# Design review: a minibinder against a LysR-family transcriptional regulator from Neisseriales

Target, LysR-family transcriptional regulator (Neisseriales): MKRTCPSIHELLAFEAVSRHLSIAQAADELCVTPSAVSRQISGLERFVGIRLLARHGRRFTLTHAGRLYLQRIQPALLALENATLDLIDGPQGGGTLSLASVPTFTTKWLIPRLSDFSRLHPGITLAFHRHVSGKQAQPIDVDAAIRYGNGVWPGVVSESITLRRFLLVGPPQGVDGMAPPRNPADLARQTVLQHQGEPSLWTEWAQIMQVPDLVPRPGPRFEHFGSLIRAVEAGMGYALVPVCLIEEELEQGRVAEPFPSAAILAQGHYLCYRPEQLESPVFEAFRSWILEEGARRRM

Starting binder: SPDFELEKKTSNKILDLVMEFVEAGDESKFQELQDKIAPIIREAAKHGIIAEVYLEGNVLNVIIQLIKDGKIKDNLRLQFVL

The structures and binding effects described here were all computed, not measured, and should be read as model predictions rather than laboratory findings.

## 1. R42→F with E52→I

The first mutant changed two binder residues. R42, on helix 2, lay near the target's R19 and H20 with only marginal contact. E52, on strand 1, was similarly peripheral to the target's L78. Both substitutions replaced a charged side chain with a hydrophobic one.

Predicted binding was sharply reduced, and the working design stayed as it was. The model did not settle on a reliable placement, so no new contacts can be read. One possible reason is that two charges at the edge of the interface were exchanged for exposed hydrophobic surface.

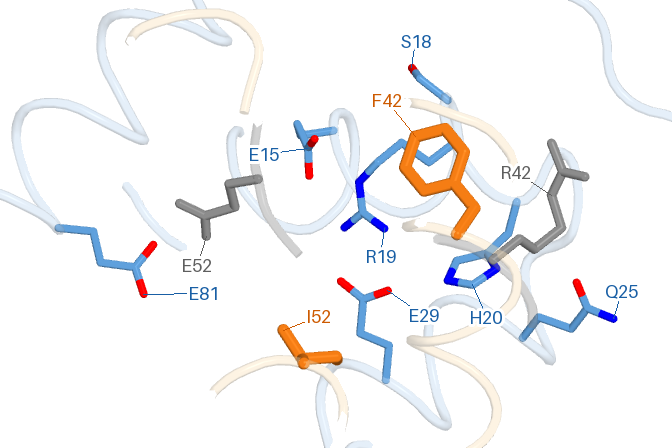
Close-up of R42→F and E52→I laid onto the earlier design's pose, with the old side chains gray, the new ones orange and target residues including R19, H20 and E29 blue. Here and below, any dashes link polar atoms that lie close in one sampled model; the text counts only contacts that most of the models share.

## 2. R42→W with Y54→F

This mutant placed tryptophan at R42, again beside the target's R19 and H20. It also substituted Y54, a strand 1 residue whose ring rested against the target's L78. Y54→F kept the ring and removed its hydroxyl.

The pair was predicted to be strongly damaging, and neither substitution was kept. Without a dependable pose, the new contacts are unknown. Phenylalanine should still suit a leucine neighbor, so the contacts alone do not explain the size of the fall.

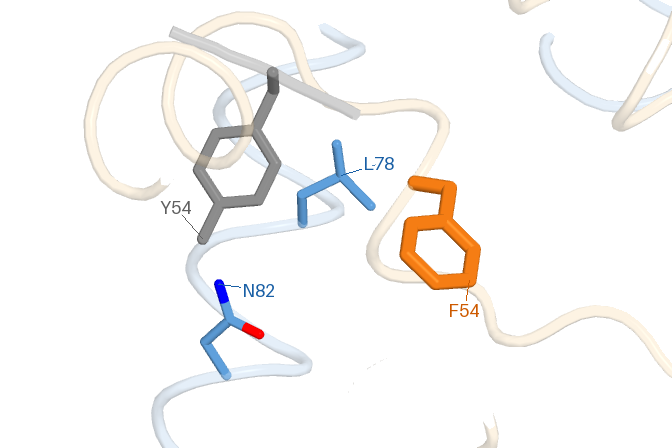
Close-up of Y54→F laid onto the earlier design's pose, with the target's L78 and N82.

## 3. F4→M with R77→M

F4, near the start of helix 1, packed against the target's R119. R77, in the middle of strand 3, hydrogen-bonded to the target's T125, packed on it, and paired backbone to backbone with L126. Both became methionine.

Predicted affinity fell steeply, and the working design was unchanged. The placement was again too uncertain to show what replaced the old contacts. Methionine has neither the charge nor the hydrogen-bonding groups of arginine, which may have mattered at 77, but F4→M could also have contributed.

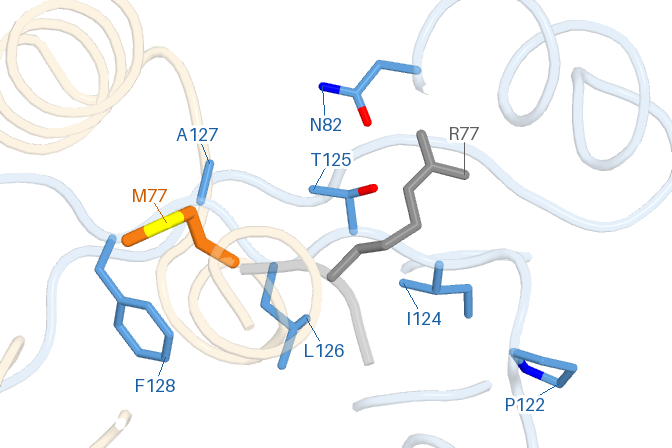
Close-up of R77→M laid onto the earlier design's pose, with target residues including T125 and L126.

## 4. F30→L

F30, on helix 2, had no steady contact with the target. This single substitution exchanged its aromatic ring for a smaller aliphatic side chain.

Predicted binding was improved, and L30 was carried forward. The new leucine did not touch the target either. Elsewhere, the binder's D74 gained a salt bridge with the target's R119. The benefit was probably indirect, perhaps through the binder's own packing, though the contacts do not establish this.

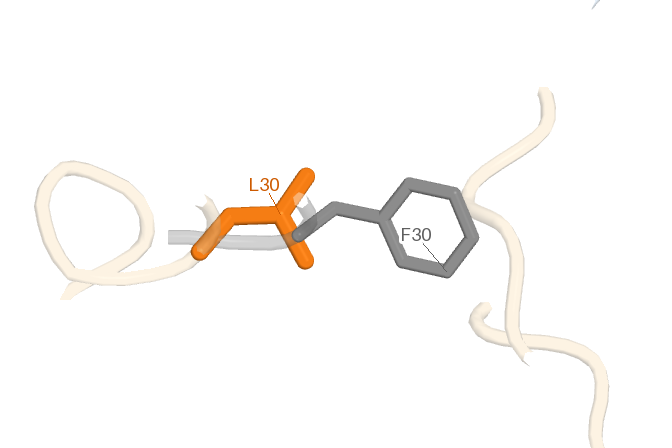
Close-up of F30→L, where no target residue lies close enough to be drawn.

## 5. K9→E with L30→F

K9, on helix 1, made no steady target contact. Its substitution reversed the charge, while L30→F restored the starting residue at position 30.

Predicted binding was reduced, so K9 and L30 remained. Neither new side chain reached the target. The return of F30 fits the preceding comparison, where leucine was preferred, but the share due to K9→E cannot be separated.

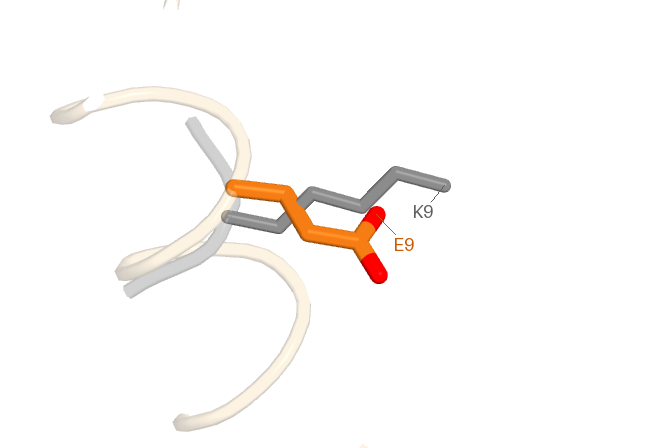
Close-up of K9→E, with no target residue near enough to be drawn.

## 6. R42→D with Q79→V

At R42, which grazed the target's R19, H20 and L21, this mutant introduced an acid. On strand 3, Q79 packed on the target's T125 and A127 while its backbone paired with L126 and F128. Valine replaced it.

The combination was predicted to be damaging, and the working design stood. D42 lost the marginal contacts. V79 kept the backbone pairing and A127, but not T125; contacts from I41 and I50 to the target's R19, and from I50 to E29, also disappeared. Valine's shorter side chain may explain the missing T125 contact.

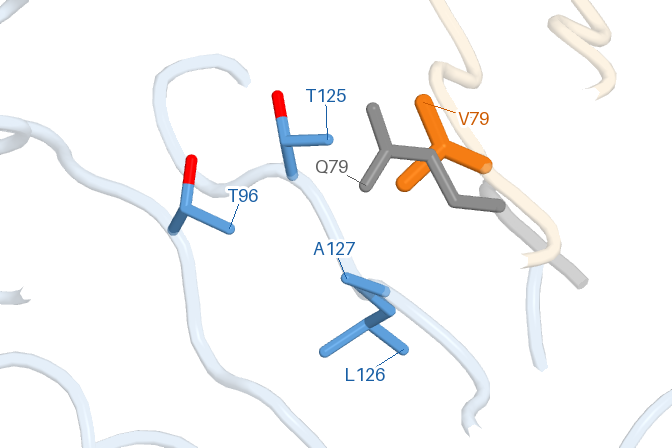
Close-up of Q79→V beside the target's T125, L126 and A127.

## 7. A45→G with F80→Y

A45, on helix 2, packed on the target's R19. F80, on strand 3, sat against I111 and F128. The mutant trimmed the first to glycine and added a hydroxyl to the second.

Predicted affinity dropped sharply, and both original residues were retained. No trustworthy pose was available. The added polar group may have been unwelcome between hydrophobic I111 and F128, but the loss of A45's side chain could equally have contributed.

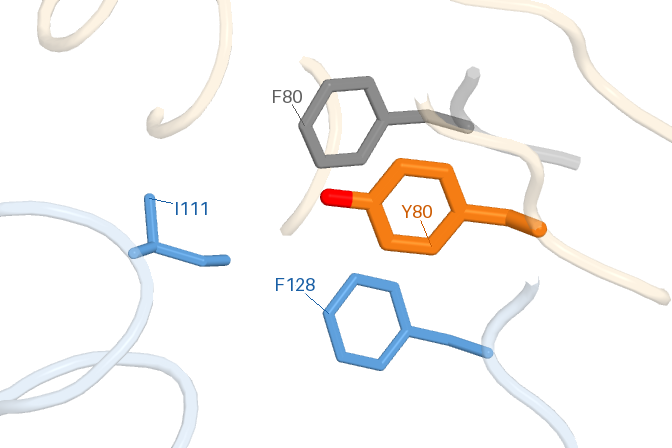
Close-up of F80→Y with the target's I111 and F128.

## 8. K46→R with R77→H

K46, on helix 2, came only marginally near the target's H20 and Q25. R77 now had a fuller set of contacts: a salt bridge with D86, hydrogen bonds to N82 and the backbone of G123, packing on N82, G123 and T125, and backbone pairing with L126. The substitutions were to arginine and histidine respectively.

Predicted binding was greatly reduced, and neither change was adopted. R46 had no steady contact, and H77 kept only the packing on T125. I41 and I50 also lost their target contacts. Histidine is shorter than arginine and less reliably charged, a likely reason for the lost polar network.

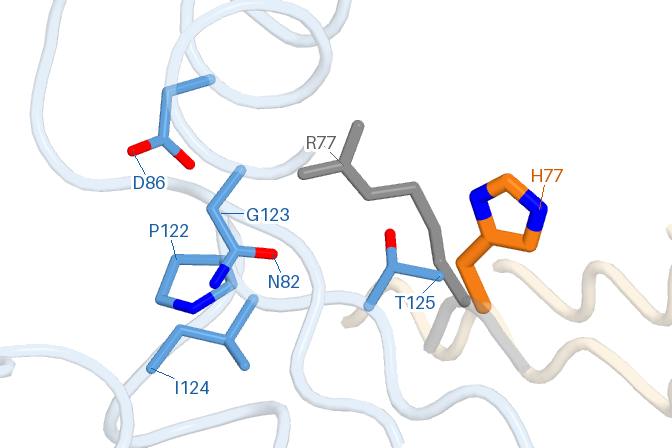
Close-up of R77→H with target residues including N82, D86, G123 and T125.

## 9. I41→K with D74→F

I41, on helix 2, packed on the target's R19. D74, on strand 3, formed a salt bridge with R119, hydrogen-bonded to its backbone and to S118, and packed on R119. Lysine and phenylalanine took their places.

The pair was predicted to be advantageous, and both substitutions entered the working design. K41 made no steady contact, while F74 packed on S115, S118 and R119. E7 gained a hydrogen bond to S115, and E52 gained one to Q74 plus packing on L78; I50 lost E29. The broad aromatic face of F74 may have compensated for the lost polar contacts, but the pair does not isolate its effect.

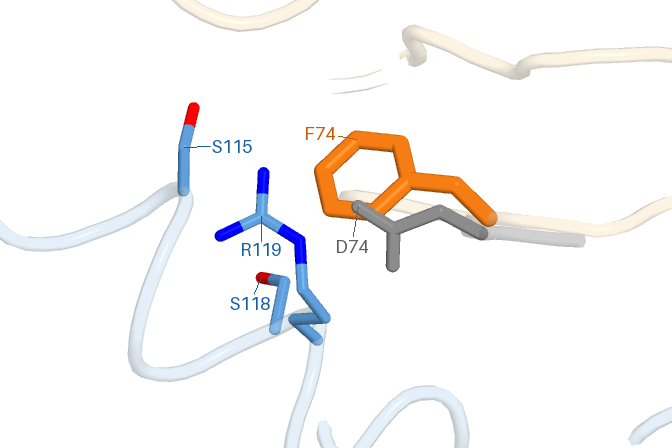
Close-up of D74→F with the target's S115, S118 and R119.

## 10. I72→L with L78→E

Two strand 3 residues changed here. I72 packed on the target's E81, and L78 packed on L114 and L126. The first substitution kept a hydrophobic side chain; the second introduced a negative charge.

Predicted binding was severely reduced, leaving the working design in place. The pose was not dependable. A charged E78 would be poorly matched to two leucines, a plausible but unisolated cause.

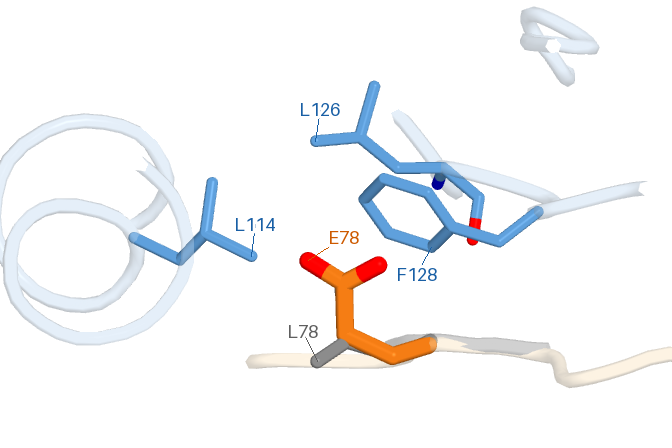
Close-up of L78→E laid onto the earlier design's pose, with the target's L114, L126 and F128.

## 11. T10→V

T10, on helix 1, had no steady target contact. Its substitution replaced a hydroxyl-bearing side chain with a hydrophobic one of similar size.

Predicted binding was essentially unchanged: the substitution was tolerated but not carried forward. V10 also stayed clear of the target, which fits the small effect. E52 gained packing on Q74, with no evident net benefit.

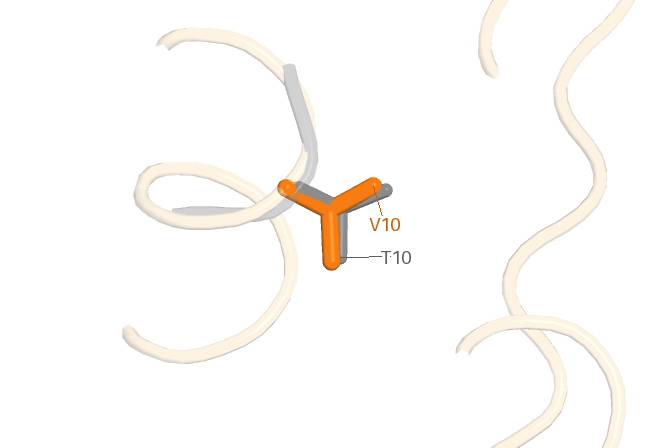
Close-up of T10→V, with no target residue close enough to be drawn.

## 12. I72→H with L78→F

The same two strand positions were substituted differently. I72, against the target's E81, became histidine; L78, against L114 and L126, became phenylalanine.

The mutant was predicted to be strongly damaging, and I72 and L78 stayed. H72 formed a hydrogen bond to E81, and F78 still packed on both leucines. However, E23 lost its hydrogen bond to T107, F74 lost R119, and F80 lost I111. The bulkier F78 may have disturbed its surroundings, although H72 could share responsibility.

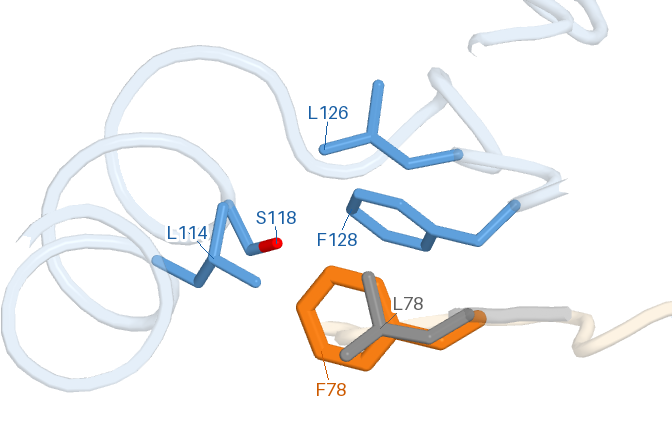
Close-up of L78→F with the target's L114, S118, L126 and F128.

## 13. L76→I with Q79→N

L76, on strand 3, packed on the target's S118. Q79 contacted T125 and A127 and paired through its backbone with L126 and F128. Isoleucine and asparagine replaced them.

Predicted affinity fell heavily, so the working design did not change. I76 made only slight contact with S115 and S118. N79 kept the backbone pairing and A127 but lost T125, as its shorter side chain might suggest. E23 gained packing on P103, while E7 lost its salt bridge with R119 and F80 lost I111.

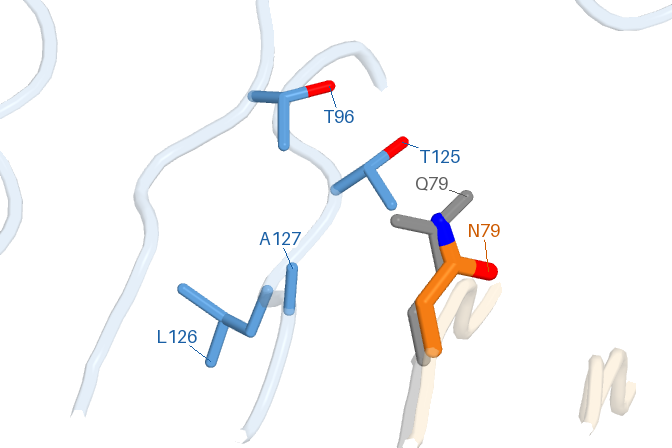
Close-up of Q79→N with the target's T96, T125, L126 and A127.

## 14. G70→L with R77→E

G70, in a loop, lay near the target's C31 without firm contact. R77 packed on N82 and T125, bridged to D86, hydrogen-bonded to the backbone of G123 and paired with L126. The mutant enlarged the first side chain and reversed the charge of the second.

Predicted binding was sharply lower, and both substitutions were dropped. L70 found no steady contact. E77 kept T125 and the backbone pairing, but lost N82, D86 and G123. Negative charge near D86 is a likely liability, though G70→L clouds the attribution.

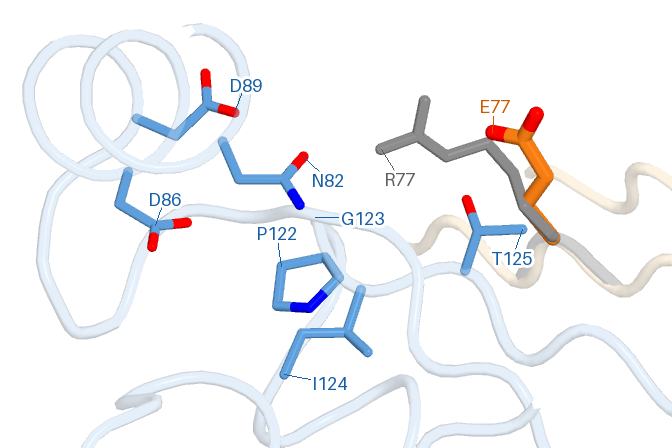
Close-up of R77→E with target residues including N82, D86, G123 and T125.

## 15. E7→F with E56→K

E7, on helix 1, hydrogen-bonded to the target's S115 and formed a salt bridge with R119. E56, on strand 1, had no steady target contact. Phenylalanine and lysine replaced these two acids.

Predicted affinity rose, and both substitutions were carried forward. F7 packed on S115, and K56 formed a salt bridge with E81. F4 gained packing on S115 and D116, and V59 on L78; I50 lost R19, and E52 lost its hydrogen bond to Q74. Opposite charges suit K56 and E81, but the gain cannot be assigned to either substitution alone.

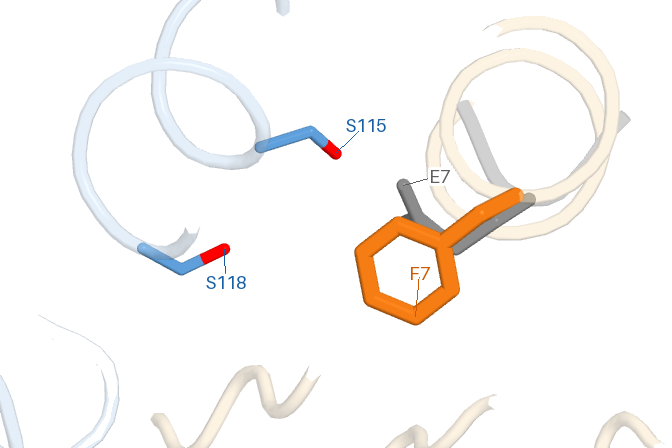
Close-up of E7→F, with the old binder laid onto the new pose, beside the target's S115 and S118.

## The resulting design

The last mutant became the best design overall, combining E7→F, F30→L, I41→K, E56→K and D74→F. Its predicted binding was far better than the starting binder's, with a confidently modelled interface.

Final binder: SPDFELFKKTSNKILDLVMEFVEAGDESKLQELQDKIAPIKREAAKHGIIAEVYLKGNVLNVIIQLIKDGKIKFNLRLQFVL

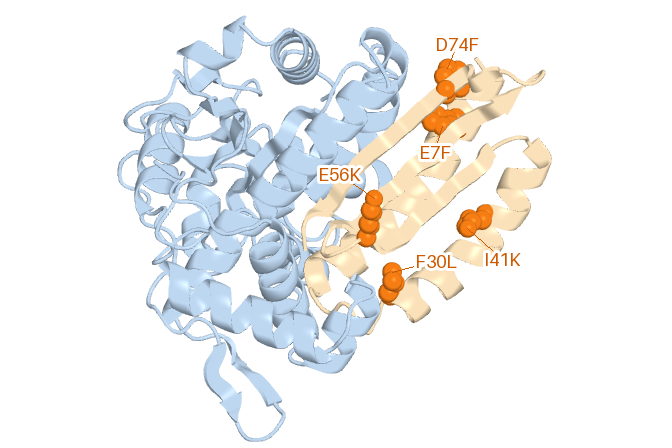
The whole final complex, with the target pale blue, the binder pale orange and the side chains that differ from the start shown as orange spheres.

## What this target wants from a binder

The predictions favor a strand 3 that pairs with the target's L126 and F128 while presenting distinct side chains. Leucine is preferred at 76 and 78, facing L114 and neighboring residues; every alternative tried there did poorly, though always alongside another change. Position 77 favors arginine, near acidic D86, over methionine, histidine or glutamate. Position 79 favors glutamine, long enough to reach T125, and F80 suits I111 and F128.

On helix 1, the final model favors aromatic F4 and F7 around S115, K8 opposite D116, and hydrophobic L15 and M19 against I111. F74 beside R119 and K56 opposite E81 also belong to favored combinations, without proof of their separate value.

The predictions advise against placing charge between L114 and L126, shortening Q79, or removing R77's positive charge. Away from the contacts, L30 was preferred over F30 in a direct comparison, while T10→V made little difference. A residue that never touches the target can still matter.